Side-chain replacements in a minibinder against a bacterial monooxygenase

A glutamate on one helix of the target, a bacterial monooxygenase, sits where two helices of a 72-residue minibinder meet its surface, beside a patch of largely nonpolar side chains. All structures and changes in binding described here come from computation, and none has been checked by measurement.

Target sequence: MHIQIINFHLKGVSEQDYGRLCDDLAPAFASVPGLLAKVWLANSAANAYGGVYTWRDRQDMENFTRTELFRGVATHPNLADITSTDFAVMEGPTRVTHGLLAVAA

Starting binder, the first running best: PSPAVRQLYRLLREARAGKVPEQELSGVIKFAAFALRAAEEAGGPKTEKEREDIRSMRRLIRLLRAVLRRMQ

Backbone model:
């Protein structure tokens, strides 16, 4: 299991318009192979948005970076300062704190 | 042509060949339409090259939507 955190700022678009885009895109992301869960993030005060992606494994994350859907995110003119940081899961402590129950549900 | 227009031409070629999943095609069309609307609301193109890019984007989105409809 592998976690990816993508963050960016909005540029030249309103948060309301971005919210409608997110609602429209959700089915496409739900169909991504190996994407077990995605939490869509908003912080209006900081103009900071993005997602927390839970991947079945690192390979499925890497396969996603080769899709046209990912290129739509990575090169979009209205998404600025895009960052991506990814992590293996520390399984022991994560299990103790039930960090994977939301994915299983 | 701009990188955005080149991406849509590549996508159209691959979608016509049946190589693009329906949901991925739908998502990319939505990204492209969103960017086009945002550019228009920001005052539109400033140069003839930018105007040509926007016309190409509109045409490509229309063609991509037609491919998507045939898949549905």
């Amino acid at each position: 299991m592998h976690i990816q955190i993508i963050n960016f700022h909005l540029k030249g678009v309103s948060e309301q318009d971005y919210g409608r885009l997110c609602d429209d895109l959700a089915p496409a992301f739900a169909s991504v192979p190996g994407l077990l869960a995605k939490v869509w993030l908003a912080n209006s005060a900081a103009n900071a948005y993005g997602g927390v992606y839970t991947w079945r494994d690192r390979q499925d994350m890497e396969n996603f970076t080769r899709t046209e859907l990912f290129r739509g995110v990575a090169t979009h003119p209205n998404l600025a300062d895009i960052t991506s940081t990814d992590f293996a899961v520390m399984e022991g402590p994560t299990r103790v704190t039930h960090g994977l129950l939301a994915v299983a549900a | 042509p701009s990188p955005a227009v080149r991406q849509l031409y590549r996508l159209l070629r691959e979608a016509r060949a049946g190589k693009v999943p329906e949901q991925e095609l739908s998502g990319v069309i939505k990204f492209a339409a969103f960017a086009l609307r945002a550019a228009e609301e920001a005052g539109g193109p400033k140069t003839e090259k930018e105007r040509e890019d926007i016309r190409s984007m509109r045409r490509l989105i229309r063609l991509l939507r037609a491919v998507l409809r045939r898949m549905q």

1. Q23K replaces the binder's Gln23, which rests against the target's Ser31 from helix 2. Is predicted binding preserved? Yes, essentially. Lys23 meets the same serine, so the added charge appears to bring little. The replacement is not carried forward.

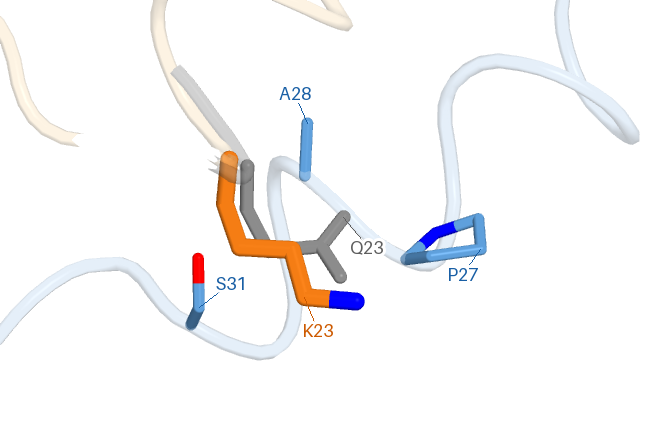
Q23K is shown near the target's Pro27, Ala28 and Ser31, with the old side chain gray, the new one orange and target residues blue. Here and below, any dashes link polar atoms that lie close in one sampled model; the discussion ignores those that don't recur across predictions.

2. A38M lengthens the binder's Ala38, a helix 2 residue that only grazes the target's Gly12, Val13 and Asn78. Is this variant predicted to bind less well than the running best? No, about as well. Met38 lies against the target's Val13, Asp17 and Asn78, while the binder's Phe34 trades the target's Tyr18 for Asn78. Gains and losses may cancel, and Ala38 stays.

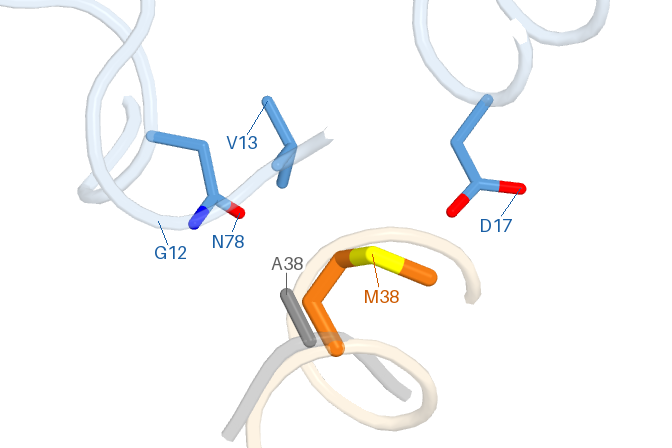
A38M is shown with the target's Gly12, Val13, Asp17 and Asn78.

3. E14V replaces the binder's Glu14, on helix 1, which has no lasting contact with the target. Is the variant expected to keep, gain or lose binding? It is expected to gain. Val14 just brushes the target's Glu68, and the binder's Arg10, Val20 and Glu24 gain contacts with the target's Arg71, Glu68 and Leu69, respectively. Removing a negative charge near Glu68 plausibly eases repulsion. E14V joins the running best.

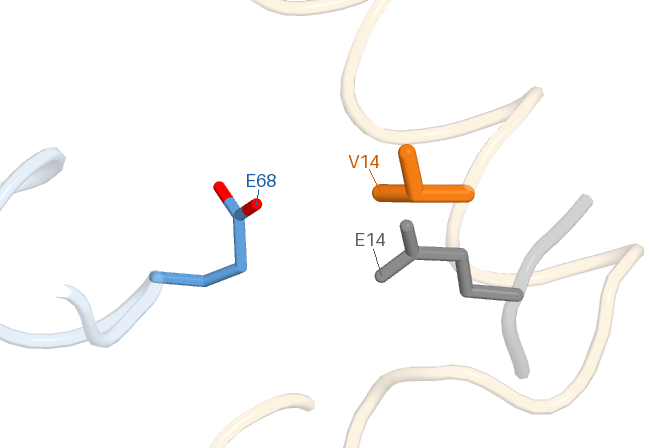
E14V is shown with the target's Glu68.

4. F31L replaces the binder's Phe31, on helix 2, whose ring lies among the target's Leu21, Leu25, Leu69, Gly72, Val73 and His76. True or false: predicted binding now falls below that of the running best. False; it improves. Leu31 gives up Leu21 and Leu69 but keeps the rest, including a backbone hydrogen bond to His76. The binder's Val28 now reaches the target's Leu69, and its Ala35 reaches His76, suggesting that a smaller side chain lets the helix settle better. F31L is carried forward.

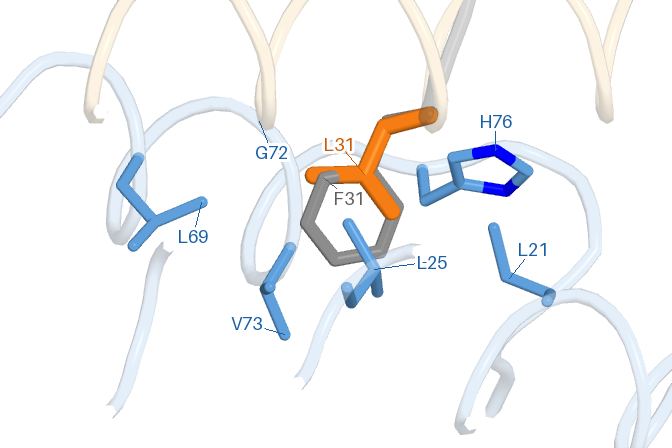
F31L is shown among the target's Leu21, Leu25, Leu69, Gly72, Val73 and His76.

5. L11A shortens the binder's Leu11, which leans on the target's Glu68 from helix 1. Is the variant modelled as affinity-enhancing, affinity-reducing or neutral? Affinity-enhancing, by prediction. Ala11 still touches Glu68. The binder's Arg10 now presses against that glutamate, and its Gln7 hydrogen-bonds to it and meets the target's Arg71, although the binder's Val20, Glu24 and Val28 lose some contact. Less bulk may give the polar neighbours better access to Glu68. L11A is kept.

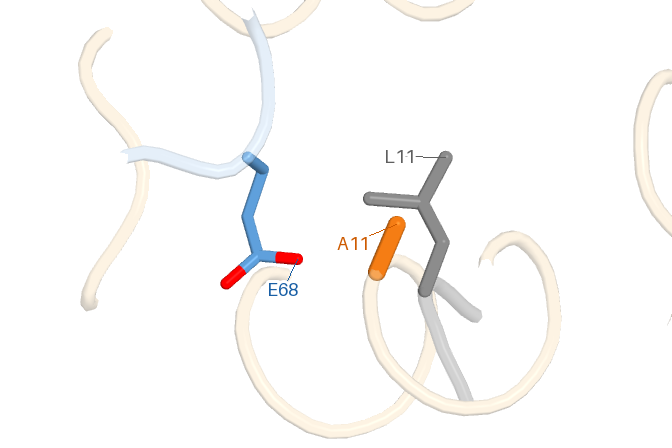
L11A is shown with the target's Glu68.

6. Q7H replaces the binder's Gln7, on helix 1, which hydrogen-bonds to the target's Glu68 and touches Arg71 and Thr75. Does this make a weaker binder in the prediction? Not weaker, just about equivalent. His7 keeps those partners, adding the target's Gly72 and a hydrogen bond to the Glu68 backbone, while the binder's Val14 loses touch with Glu68. Either polar side chain seems able to do the job, and Gln7 stays.

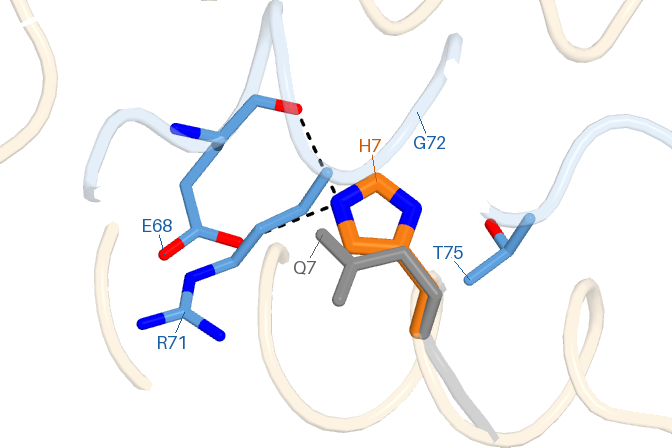
Q7H is shown with the target's Glu68, Arg71, Gly72 and Thr75.

7. A4S adds a hydroxyl to the binder's Ala4, which sits on helix 1 against the target's Pro77. Is computed binding preserved? Yes, it is much the same. Ser4 only skims the target's Thr75 and Pro77, which suggests that close contact here matters little. The running best is unchanged.

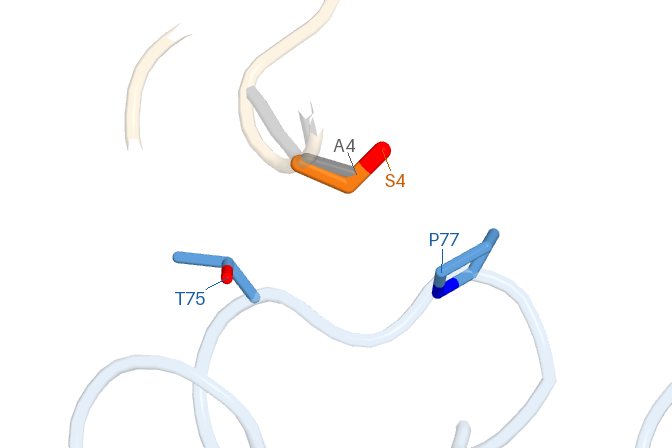
A4S is shown with the target's Thr75 and Pro77.

8. This round applies A38M to a binder that now carries E14V, F31L and L11A. Its Ala38 still lies at the fringe of the target's Gly12, Val13 and Asn78. Is the variant expected to bind less well than the running best? No, about equally well. Met38 again meets the target's Val13, Asp17 and Asn78, and the binder's Phe34 again exchanges Tyr18 for Asn78. The intervening replacements apparently have little effect on this corner, and Ala38 remains.

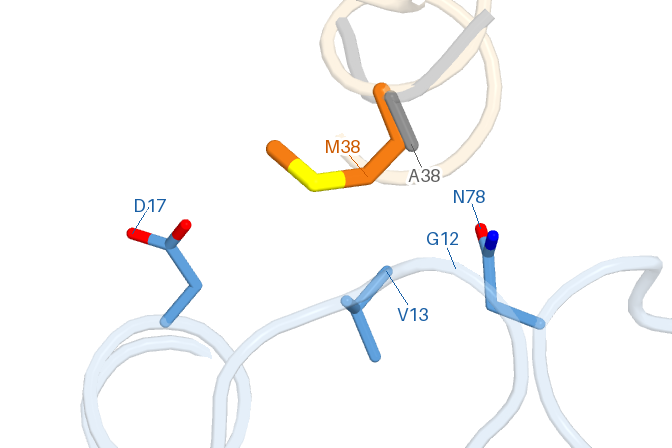
A38M is shown beside the target's Gly12, Val13, Asp17 and Asn78.

9. L31Y replaces the binder's Leu31, which nestles among the target's Leu25, Gly72, Val73 and His76. Should the variant be expected to keep, gain or lose binding? The prediction is a loss. Tyr31 reaches the target's Leu21 and Leu69 and hydrogen-bonds to the backbone of Glu68 and Gly72, but leaves Val73. As with phenylalanine, an aromatic ring may be too bulky here, and burying a hydroxyl carries a cost that hydrogen bonds need not repay. Leu31 stays.

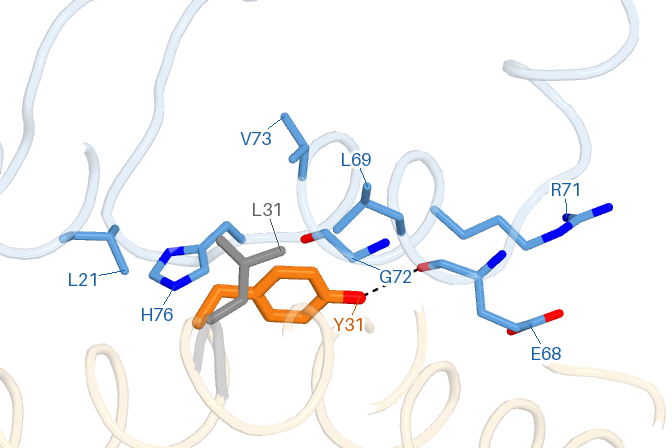
L31Y is shown among the target's Leu21, Glu68, Leu69, Gly72, Val73 and His76.

10. A11N puts an amide on the binder's Ala11, which touches the target's Glu68. True or false: the binder is no longer predicted to bind as well as the running best. True. Asn11 forms a hydrogen bond to Glu68, so the contacts alone do not explain the loss. Since leucine also trails alanine, small size probably matters more here than polarity. Ala11 is retained.

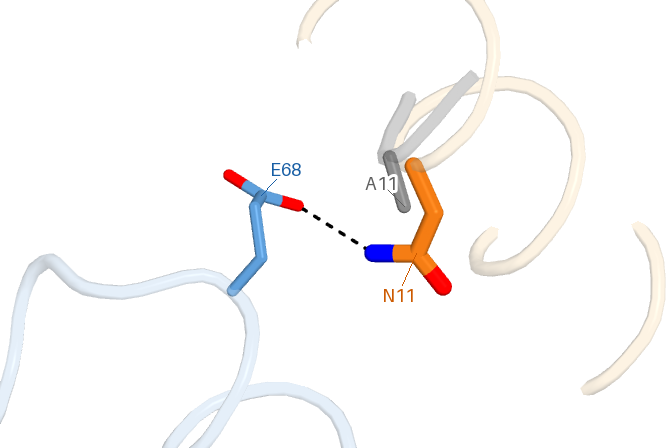
A11N is shown with the target's Glu68.

11. A4Q places a longer polar side chain at the binder's Ala4, next to the target's Pro77. Is its predicted effect on affinity enhancing, reducing or neutral? Neutral. Gln4 rests on the same proline, and the binder's Gln7 and Glu24 add contacts around the target's Glu68 without evident benefit. Much of the extra length may simply face solvent. The replacement is set aside.

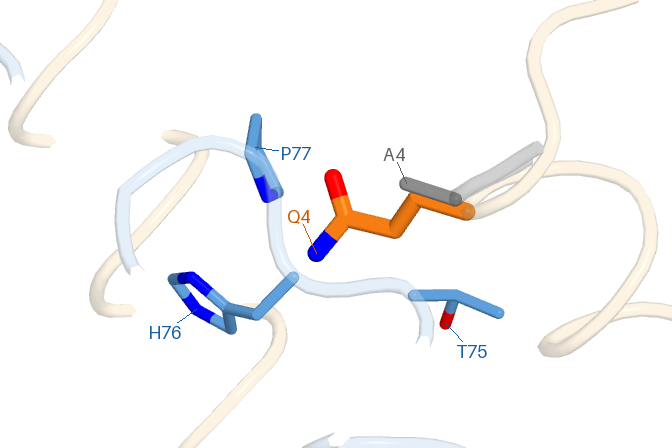
A4Q is shown with the target's Thr75, His76 and Pro77.

12. E24K reverses the charge of the binder's Glu24, on helix 2, which touches the target's Thr67 and Leu69 and hydrogen-bonds to the backbone of Glu68 and Leu69. Is the result a weaker binder? Yes, it is predicted to be weaker. Lys24 contacts the target's Val32, Thr67 and Leu69, but the hydrogen bonds disappear. A carboxylate can accept bonds from backbone NH groups and lysine's side chain cannot, which likely explains the loss. Glu24 stays.

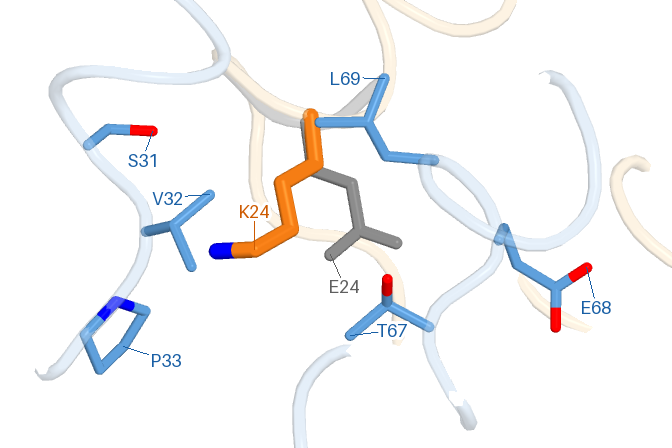
E24K is shown with the target's Val32, Thr67, Glu68 and Leu69.

13. L31M replaces the binder's Leu31 where it meets the target's Leu25, Gly72, Val73 and His76. Is modelled binding preserved? Yes, essentially. Met31 keeps these contacts and the backbone hydrogen bond to His76, and adds the target's Leu69. This fits a patch that prefers aliphatic side chains to aromatic rings. The running best keeps leucine.

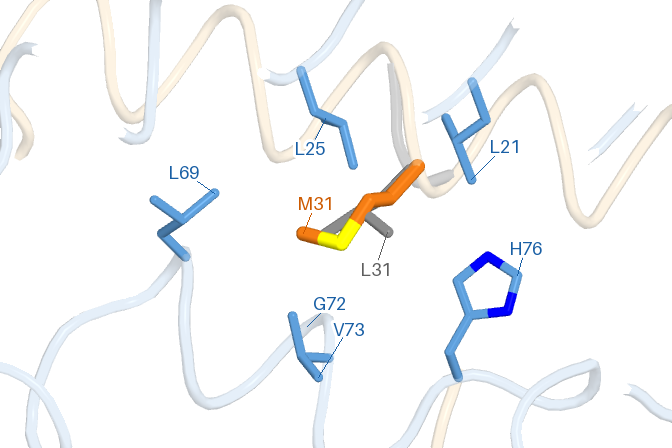
L31M is shown among the target's Leu21, Leu25, Leu69, Gly72, Val73 and His76.

14. A4Y puts a ring in place of the binder's Ala4, whose partner is the target's Pro77. Is the variant computed to bind less well than the running best? No, about as well. Tyr4 spreads across the target's Gly72, Thr75, His76 and Pro77, while the binder's Gln7 loses Thr75. With serine and glutamine also neutral, the position seems broadly tolerant. Ala4 remains.

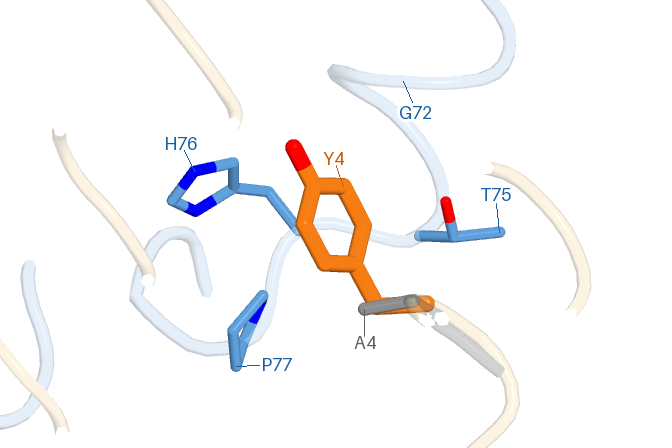
A4Y is shown with the target's Gly72, Thr75, His76 and Pro77.

15. Q23E gives a negative charge to the binder's Gln23, beside the target's Ser31. Is the variant expected to keep, gain or lose binding? It is expected to keep it. Glu23 touches Ser31 just as glutamine and lysine do, so charge of either sign appears unimportant here. Gln23 stays.

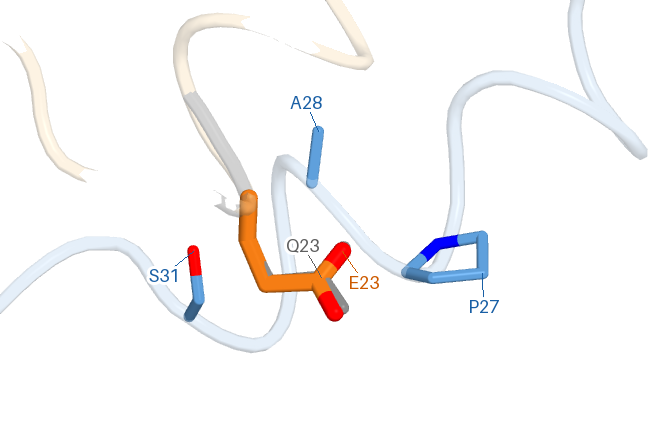
Q23E is shown with the target's Pro27, Ala28 and Ser31.

16. A38T replaces the binder's Ala38, in faint contact with the target's Gly12, Val13 and Asn78. True or false: predicted binding drops below that of the running best. False; it is about level. Thr38 settles against Val13 and Asn78. The binder's Phe34 loses the target's Tyr18, while its Glu41 no longer lies near the like-charged Asp17 of the target. These shifts may offset one another, and the replacement is not adopted.

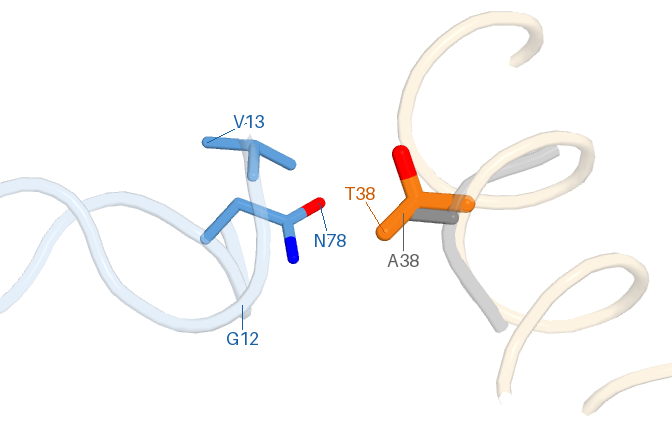
A38T is shown with the target's Gly12, Val13 and Asn78.

The best design overall carries E14V, F31L and L11A. It is predicted to bind far better than the start, and its interface is modelled with confidence.

Final sequence: PSPAVRQLYRALRVARAGKVPEQELSGVIKLAAFALRAAEEAGGPKTEKEREDIRSMRRLIRLLRAVLRRMQ

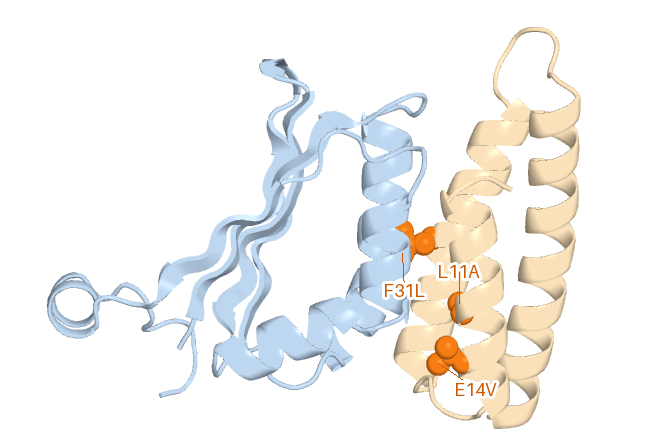
The whole final complex is shown with the target pale blue, the binder pale orange and the side chains that differ from the start as orange spheres.

The predictions favor a binder that surrounds the target's Glu68 without crowding it. On the binder, that means a hydrogen-bonding glutamine or histidine at position 7, a small alanine at 11, an uncharged valine at 14, and a glutamate at 24 to engage the target's backbone. Against the nonpolar patch around the target's Leu25 and Val73, they favor leucine or methionine at binder position 31.

The modelled interface also includes a salt bridge from the binder's Arg10 to the target's Glu68, a hydrogen bond from its Lys30 to the backbone of the target's Asp24, and nonpolar contacts from its Val28, Phe34 and Ala35, though no round tests these positions. Binder positions 4, 23 and 38 accept every replacement tried without clear gain. The predictions disfavor aromatic rings at 31, larger side chains at 11, glutamate at 14 and lysine at 24, even where the replacement adds contacts.